The target is an RNA 2',3'-cyclic phosphodiesterase from unclassified Lentisphaerota.

Target sequence: MNRSDPKLRLFIALEIPSELKKAITQYEKEIPYWRFCRELHLTMRFIGDTPAGKLDSLLDGFENGLREPRKVRFTPVGYGFNPSEKRAGSLCLKMQCSHAMQELKDKVDDIVLNALGLPKETRSFQPHITLIRFRKPPNPLDLSRLKKWGDAFPKLPEPFASKIILFQSELTRDGAVHTALSEQELDYL

Starting nanobody, numbered sequentially along the chain: QVQLQESGGGLVQPGGSLRLSCAASGSISSFSIVGWYRQAPGKQRELVAAIFSIGSTIYADSVKGRFTISRDNAKNTVYLQMNSLKPEDTAVYYCTARGKGQLGLYWGQGTQVTVSS

The two are predicted to dock like this:
């Protein structure tokens, strides 16, 4: 009866400023045989499959619930593997979870709760940018090489976040494709 | 108040095409979403297609690949090109729009599309 609405796989993320993106991609050139993610983002909240009929409530919260946030700085703190080295599904650049970053996360979670009834995530927020997604965990030699590369990471720029984006994610034969549905400016007075 | 006026509905044979138009009384670019819902007799309204202010589009699975939504900001008009029409596409089609910062959708009066041999 109610499969008439399409379901959208949604998430909310920070756009990576071009200064930081350029610095990351320049460093990635040192290990050119790895397939790095083409589009970088910092996920604030994964939402998952959402009926299109709920989209107007979510957009209302997203467009109105982020007023005058404190400035959020990207502060890289190191590279790591998620969920762990033993079970590495991805290589990521970890970010400091500043007070301002946590406040923005809390606002995003409130928006999602109020619009969709989805409870706040119970695990602590661990901000990061995914750089490589592995189809299977790297063998020990590749893991060691990636760790050496990550341990030598350069000092990266620390720009302020400027945009937060509501994305749709679609799985294709070639991986996930992300489409921005709405964006909000964060840089304020 | 926003007013939405649909046009382009009618009777068409299976496999045929129609183009629906939706003219808005305000600037179409000021809406966060403009789109199309449809309702067949005895069924609930369903989203068909939508276009977001930033240009992104979404489609119901049942119309993906056959229908295309587009907009012309200069004419304040949104279009739904419907190709390869099937009898199950028979419905009243409603233009809808959502103003930025507003809860809920504005609705047009609807235009009938009938696909029958």
């Amino acid at each position: 009866m109610n499969r008439s609405d399409p379901k959208l796989r949604l998430f909310i993320a920070l756009e990576i400023p071009s200064e930081l993106k350029k610095a990351i991609t320049q460093y990635e050139k040192e290990i050119p045989y790895w397939r790095f993610c083409r589009e970088l983002h910092l996920t604030m909240r994964f939402i998952g499959d959402t009926p299109a009929g709920k989209l107007d409530s979510l957009l209302d919260g997203f467009e109105n619930g982020l007023r005058e946030p404190r400035k959020v700085r990207f502060t890289p703190v190191g590279y790591g593997f998620n969920p762990s080295e033993k079970r590495a599904g991805s290589l990521c650049l970890k970010m400091q979870c500043s007070h301002a970053m946590q406040e923005l996360k809390d606002k995003v979670d409130d928006i999602v709760l109020n619009a969709l009834g989805l409870p706040k995530e119970t695990r602590s927020f661990q901000p990061h940018i995914t750089l490589i997604r592995f189809r299977k965990p790297p063998n020990p030699l590749d893991l060691s090489r990636l760790k050496k590369w990550g341990d030598a990471f350069p000092k990266l720029p620390e720009p302020f976040a400027s945009k937060i984006i509501l994305f749709q994610s679609e799985l294709t034969r070639d991986g996930a494709v992300h489409t921005a549905l709405s964006e909000q400016e964060l840089d304020y007075l | 108040q926003v007013q939405l006026q649909e046009s382009g509905g009618g009777l068409v044979q299976p496999g045929g095409s129609l183009r629906l138009s939706c003219a808005a009384s305000g600037s179409i670019s000021s809406f966060s979403i403009v789109g199309w819902y449809r309702q067949a007799p005895g069924k609930q309204r369903e989203l068909v297609a939508a276009i977001f202010s930033i240009g992104s589009t979404i489609y119901a699975d049942s119309v993906k690949g056959r229908f295309t939504i587009s907009r012309d900001n200069a004419k304040n008009t949104v279009y739904l090109q419907m190709n390869s029409l099937k009898p199950e596409d028979t419905a009243v089609y409603y233009c809808t729009a959502r103003g930025k910062g507003q809860l809920g959708l504005y609705w047009g009066q609807g235009t009938q599309v009938t696909v029958s041999s």

All structures and binding outcomes here are model predictions, not experimental findings.

With I54F+G104H, the binder is predicted to grip the target far worse. In the start, CDR2's Ile54 rests against target Ala180, Leu181 and Ser182, while CDR3's Gly104 grazes target Asp56. The variant has no reliable pose, so crowding by either new ring is only a guess.

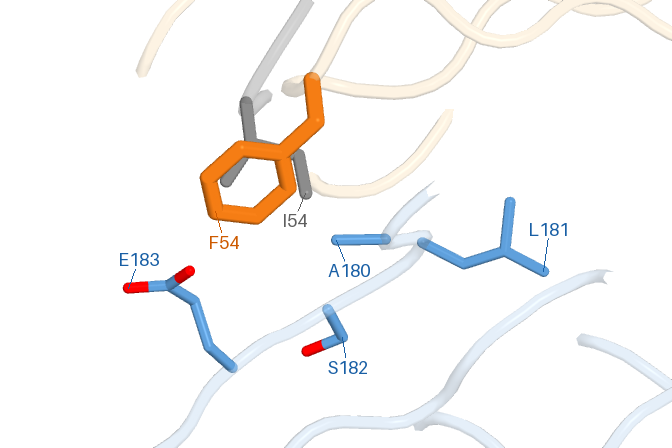
I54F beside target Ala180 to Glu183, with the old side chain gray, the new one orange and target residues blue. Dashes in these pictures mark polar contacts in a single prediction; the description keeps to bonds found in a majority of the models.

Per the model, binding after S56T+L105Y moves neither up nor down appreciably. Thr56 keeps serine's hydrogen bond to the target's Ala180 backbone and adds packing on its Thr179 and Leu181, while Tyr105 settles against target Asp56. Binder Arg98 trades a salt bridge with target Asp60 for one with Asp56. The added contact brings no clear benefit, and the start remains the incumbent.

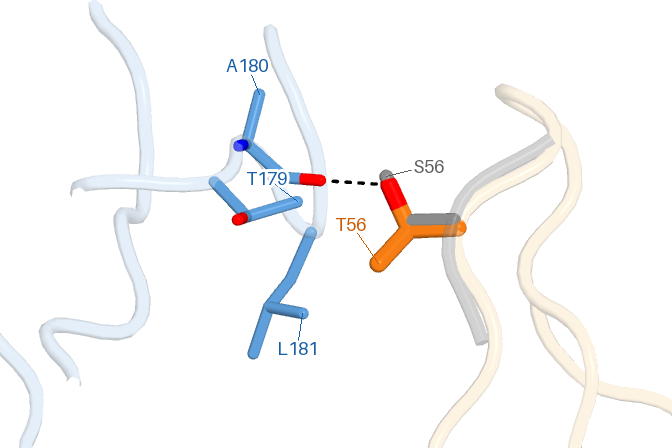
S56T with target Thr179, Ala180 and Leu181.

With G99P+K100R introduced, predicted affinity rises. Lys100 in CDR3 only brushes target Glu63, whereas arginine lies against it and forms a salt bridge. Position 99 makes no lasting contact either way, though proline may stiffen the loop. Binder Arg98 gains a bridge to target Asp56, and framework Lys64 loses one to target Glu170. Both changes carry forward.

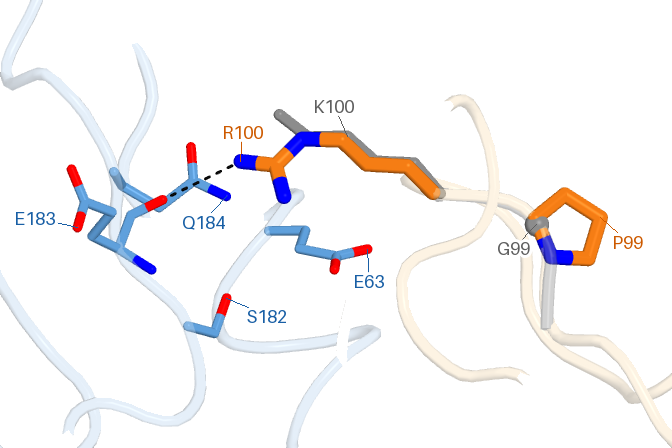
G99P+K100R with target Glu63 and Ser182 to Gln184.

The next variant is I54T+G101R; binding rises, per the model. Thr54 keeps isoleucine's branched shape and brings a hydroxyl. It hydrogen-bonds to the target's Ala180 backbone and extends the packing along that strand to Ser182 and Glu183. Arg101 retains glycine's backbone bond to target Glu63, gives up the one to Asn64 and reaches Gln184, despite the like charge of target Arg67 nearby. Either change could be responsible, and both join the incumbent.

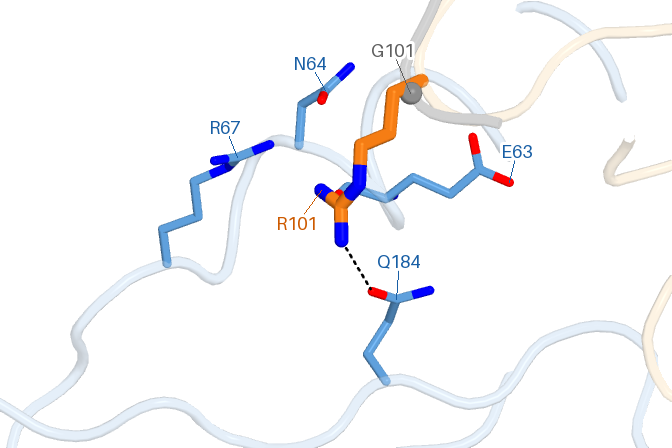
G101R among target Glu63, Asn64, Arg67 and Gln184.

The modeled complex suggests that R100V+Q102N loosens binding. In the incumbent, Arg100 has already lost its salt bridge and only skims target Glu63, as valine does. Asn102 gives up glutamine's faint contact with target Asp56 and Asp60. The cost may be indirect, since binder Arg98 and Leu103 each lose a contact with target Asp56.

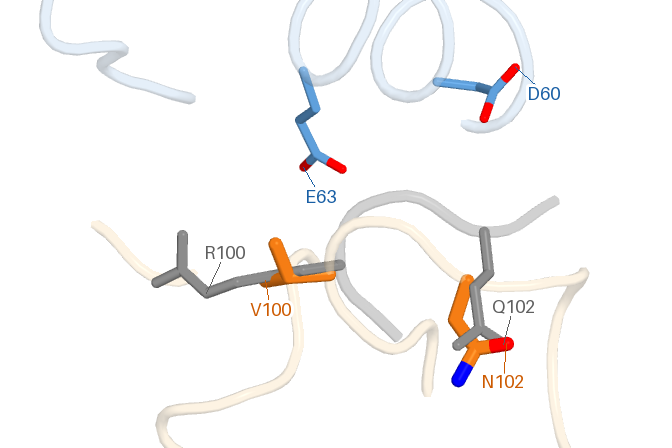
R100V+Q102N near target Asp60 and Glu63.

With S53G+T57I+L105P in place, computed binding is far weaker than for the incumbent. Position 53 still grazes target Leu181, and position 57 stays off the interface. Pro105 newly meets target Asp56, but binder Leu103 leaves that residue and Arg101 loses its own backbone's bond to target Glu63. Proline may distort CDR3, although no variant isolates it.

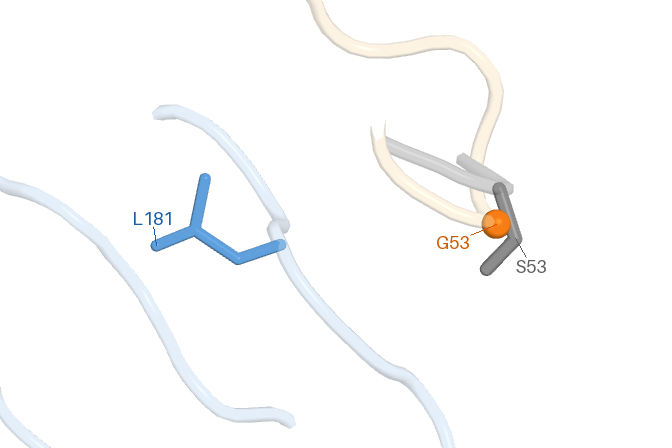
S53G beside target Leu181.

With S53W+R98S, the binder is expected to grip far worse, and no dependable pose emerges. The incumbent's Arg98 lies on a target helix, packing against Leu59 and bridging Asp56 and Glu63. Serine has neither the reach nor the charge for this job, though a bulky Trp53 near target Leu181 could also hurt.

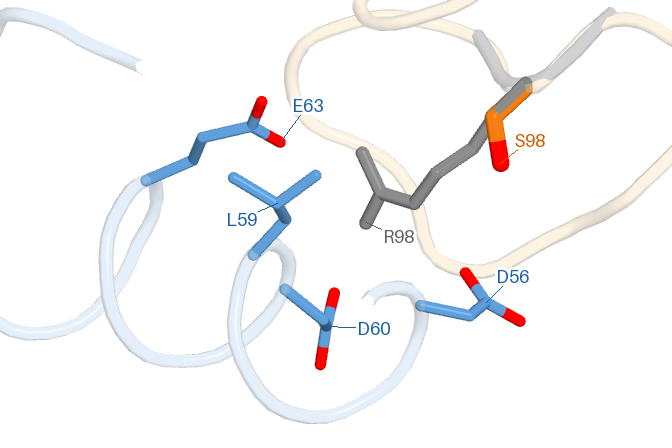
R98S laid onto the incumbent's pose, with target Asp56, Leu59, Asp60 and Glu63.

Per the model, R101N+L103K leaves binding about level with the incumbent. Asn101 loses arginine's bond to target Gln184 and its closeness to target Arg67, but its backbone still bonds to target Glu63. Lys103 packs on target Ser57 and Asp60, where leucine covers Asp56 and Asp60. Backbone placement may matter more than the side chain at 101. Neither change is kept.

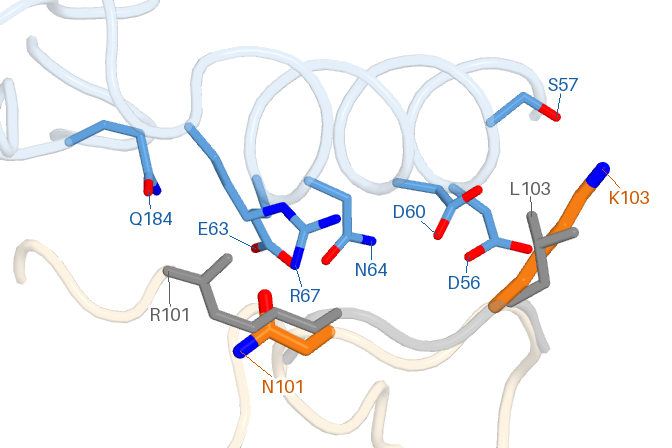
R101N+L103K with target Asp56, Ser57, Asp60, Glu63, Arg67 and Gln184.

With R101D+L103S+G104E introduced, predicted affinity falls. Asp101 loses the bonds to target Glu63 and Gln184, Ser103 swaps leucine's packing for a hydrogen bond to target Asp60, and Glu104 loses glycine's backbone bond to target Asp56. New carboxylates plausibly suit this acidic helix poorly.

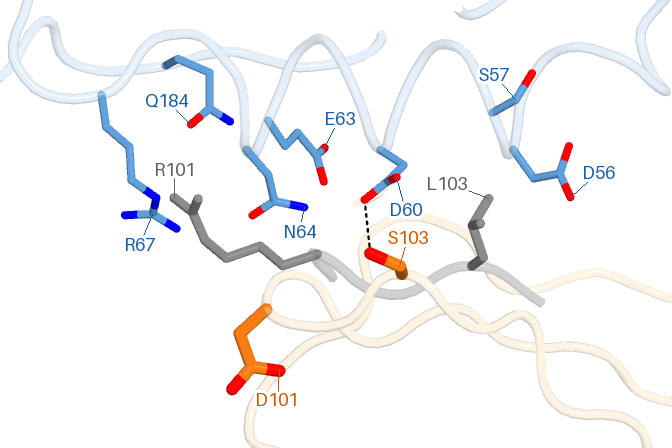
R101D+L103S with target Asp56, Asp60, Glu63, Asn64 and Gln184.

Next comes Y59R+G104S; binding drops sharply, per the model. Binder position 59 only brushes target Pro6 with either residue. Ser104 loses glycine's backbone bond to target Asp56, and binder Arg98 and Leu103 also shed contacts there. The loop may need a backbone shape that glycine adopts most easily.

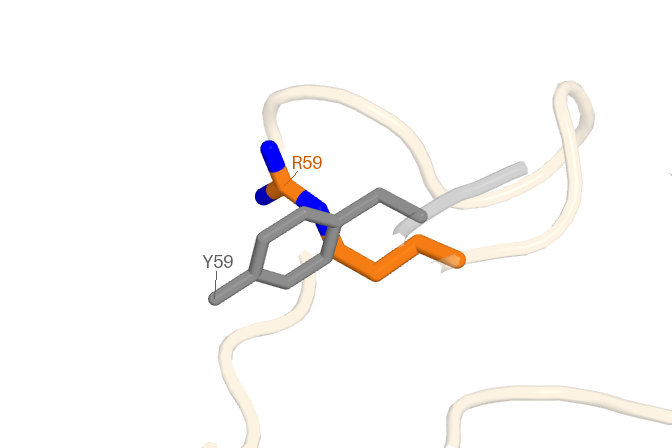
Y59R, with no target residue near enough to draw.

Modeling suggests that S53V+T54N+R98G greatly loosens binding. The variant cannot be placed with confidence, so its contacts are unknown. It removes the Arg98 side chain that bridges the target helix and replaces the Thr54 that lies along the target strand, potentially undermining both patches at once.

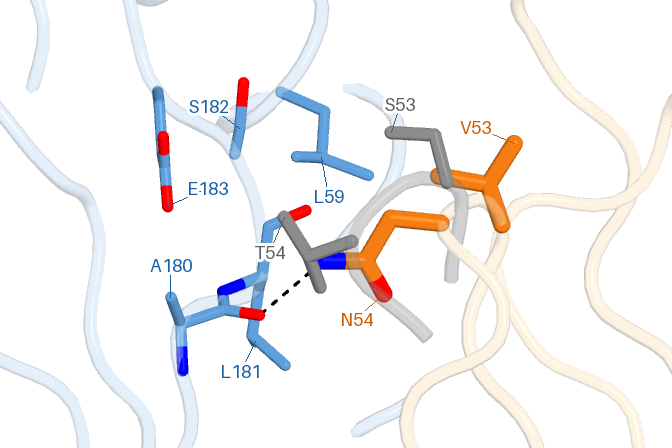
S53V+T54N with target Leu59 and Ala180 to Glu183.

With F52V+R98M+R101K in place, predicted binding is far weaker, again without a trustworthy pose. The incumbent's Phe52 spans target Leu55 and Leu181, probably too wide a gap for valine. Met98 is long but cannot form salt bridges, while Lys101 at least preserves charge. The individual costs cannot be separated.

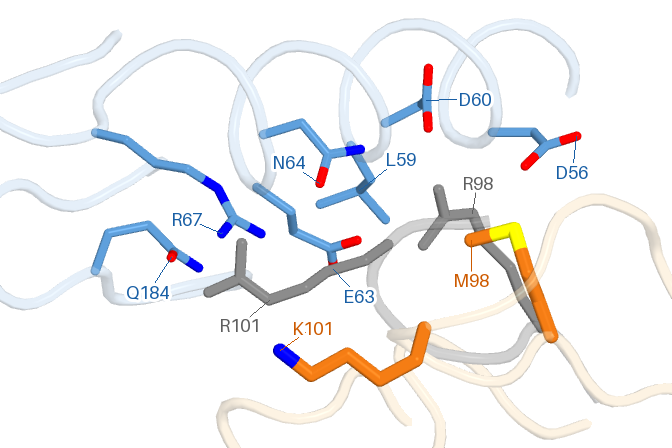
R98M+R101K laid onto the incumbent's pose, with target Asp56, Leu59, Glu63 and Gln184.

With F52I+I58A, the modeled binder grips the target far worse. Ile52 keeps target Leu181 but loses Leu55, while Ala58 still touches target Leu8. The pose shifts, and binder Thr54 loses its hydrogen bond and part of its packing on the strand. The larger hydrophobic side chains seem to hold CDR2 in register.

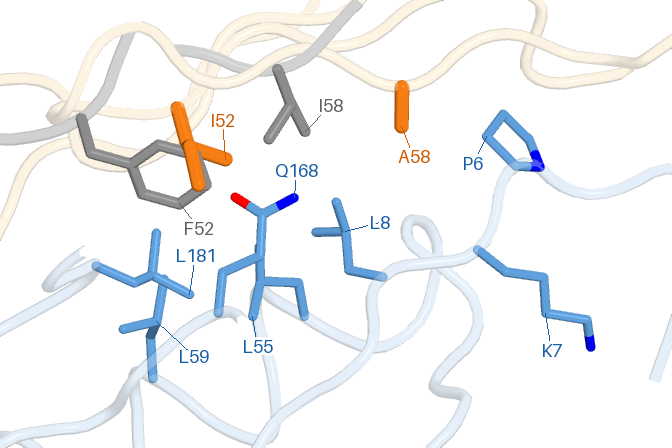
F52I+I58A with target Leu8, Leu55, Leu59 and Leu181.

Per the model, binding after R101G+G104F moves steeply downward. Gly101 loses the bonds to target Glu63 and Gln184, and Phe104 the backbone bond to target Asp56. A restored bridge from binder Arg100 to target Glu63 does not compensate. Earlier incumbents tolerate Gly101, whereas every variant replacing Gly104 fares worse, which casts suspicion on position 104.

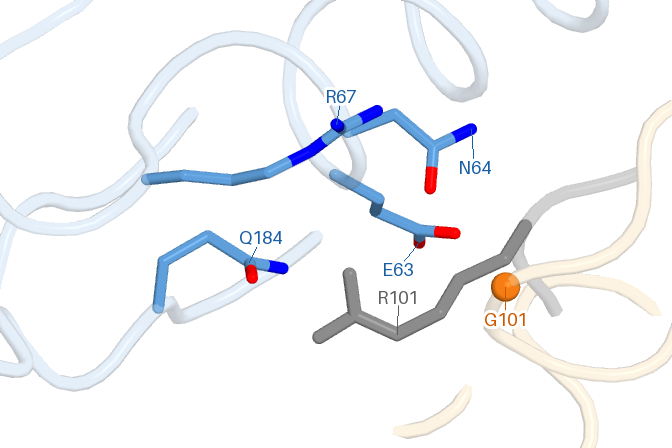
R101G with target Glu63, Asn64, Arg67 and Gln184.

With I33M+S53G+S56G introduced, computed affinity rises. The changed residues' own contacts do not explain this: CDR1's Met33 touches target Leu59 more lightly than isoleucine, Gly53 leaves target Leu181, and Gly56 loses the bond to target Ala180. Elsewhere, binder Ser32 gains a hydrogen bond to target Glu63, and binder Leu47 and Phe52 gain packing on target Ala52 and Leu59, respectively. A trimmer CDR2 may let these residues seat better. All three changes carry forward.

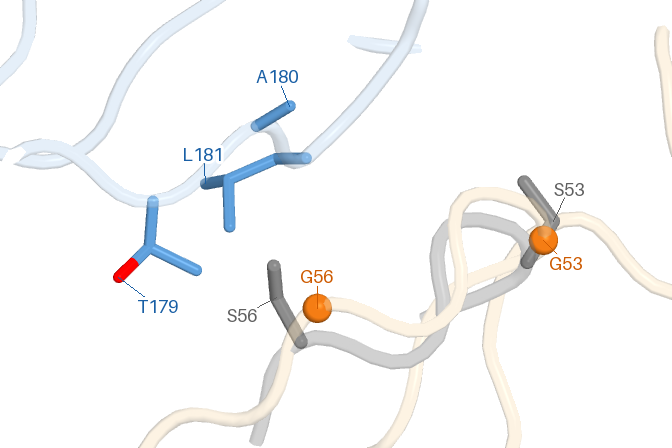
S53G+S56G with target Thr179, Ala180 and Leu181.

S32Q+L103V is tried; binding drops sharply, per the model. Gln32 keeps serine's bond to target Glu63 and adds contacts with target Leu59 and Ser182, while binder Phe52 loses its hold on that leucine. Val103 hardly reaches target Asp60, where leucine packs on both Asp56 and Asp60. Glutamine may displace useful packing, valine may be too short, or both.

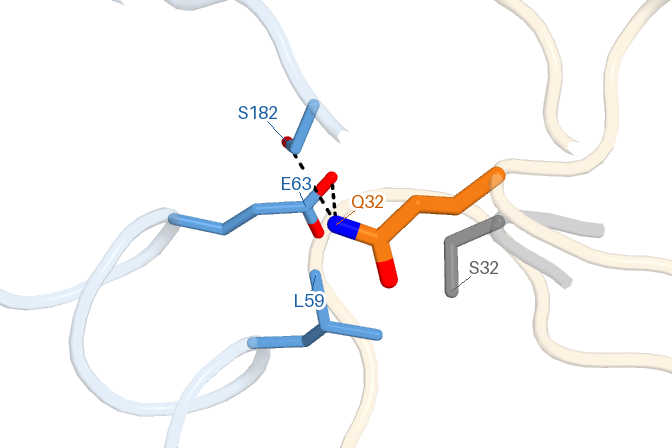
S32Q with target Leu59, Glu63 and Ser182.

The modeled complex suggests that T54S+I58L loosens binding considerably. Ser54 bonds to the backbones of target Ala180 and Leu181 but loses threonine's packing on Leu181 and Ser182. Leu58 still meets target Leu8, and binder Leu47 leaves target Ala52. Both changes remove branching next to the backbone, which may matter for fit, though the contacts only partly explain so large a loss.

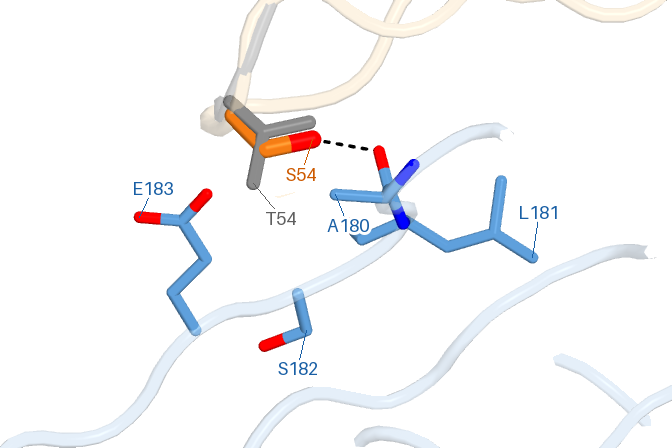
T54S along target Ala180 to Glu183.

With G56D+I58G in place, expected binding is far weaker than for the incumbent, and the pose is uncertain. Gly58 has no side chain to replace isoleucine's packing on target Leu8. Asp56 in the binder adds a charge where glycine skims target Thr179 and Ala180, possibly with no partner to offset it.

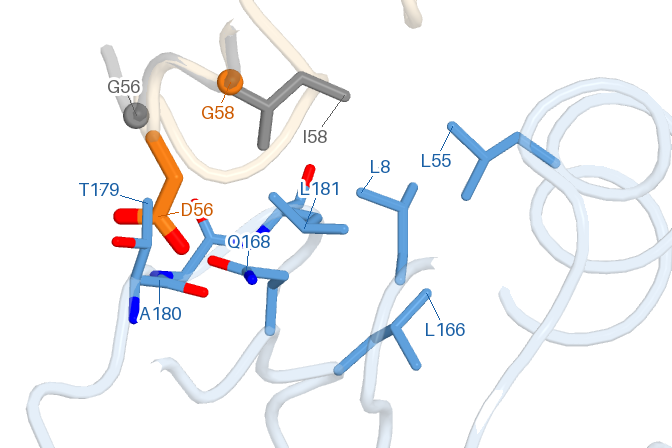
G56D+I58G laid onto the incumbent's pose, with target Leu8, Leu55 and Thr179 to Leu181.

The best design is I33M+S53G+I54T+S56G+G99P+K100R+G101R. It is predicted to bind far better than the start, with a confidently modeled interface.

Its sequence: QVQLQESGGGLVQPGGSLRLSCAASGSISSFSMVGWYRQAPGKQRELVAAIFGTGGTIYADSVKGRFTISRDNAKNTVYLQMNSLKPEDTAVYYCTARPRRQLGLYWGQGTQVTVSS

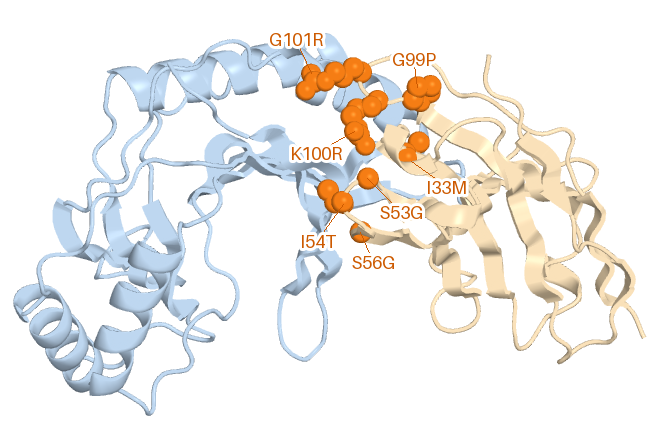
The whole final complex, with the target pale blue, the binder pale orange and side chains that differ from the start as orange spheres.

The predictions favor a binder that meets the target's acidic helix with positive charge and a well-placed CDR3 backbone. Binder Arg98 bridges target Asp56, Asp60 and Glu63, Gly104 bonds to target Asp56, and a long side chain at 103 lies against the helix. Arginine or asparagine at 101 preserves a backbone bond to target Glu63, which the binder's small Ser32 also reaches.

Beside this patch, they favor substantial hydrophobic side chains: Phe52 on target Leu55, Leu59 and Leu181, Ile58 on target Leu8, and framework Leu47 on target Pro6 and Ala52. Along the target strand from Ala180 to Glu183, binder Thr54 supplies both packing and a hydrogen bond, and glycines are accommodated at 53 and 56.

They disfavor replacing binder Arg98 or Gly104, shrinking positions 52, 54, 58 or 103, and adding acidic residues to CDR3. Each of these preferences is inferred from changes made in combination.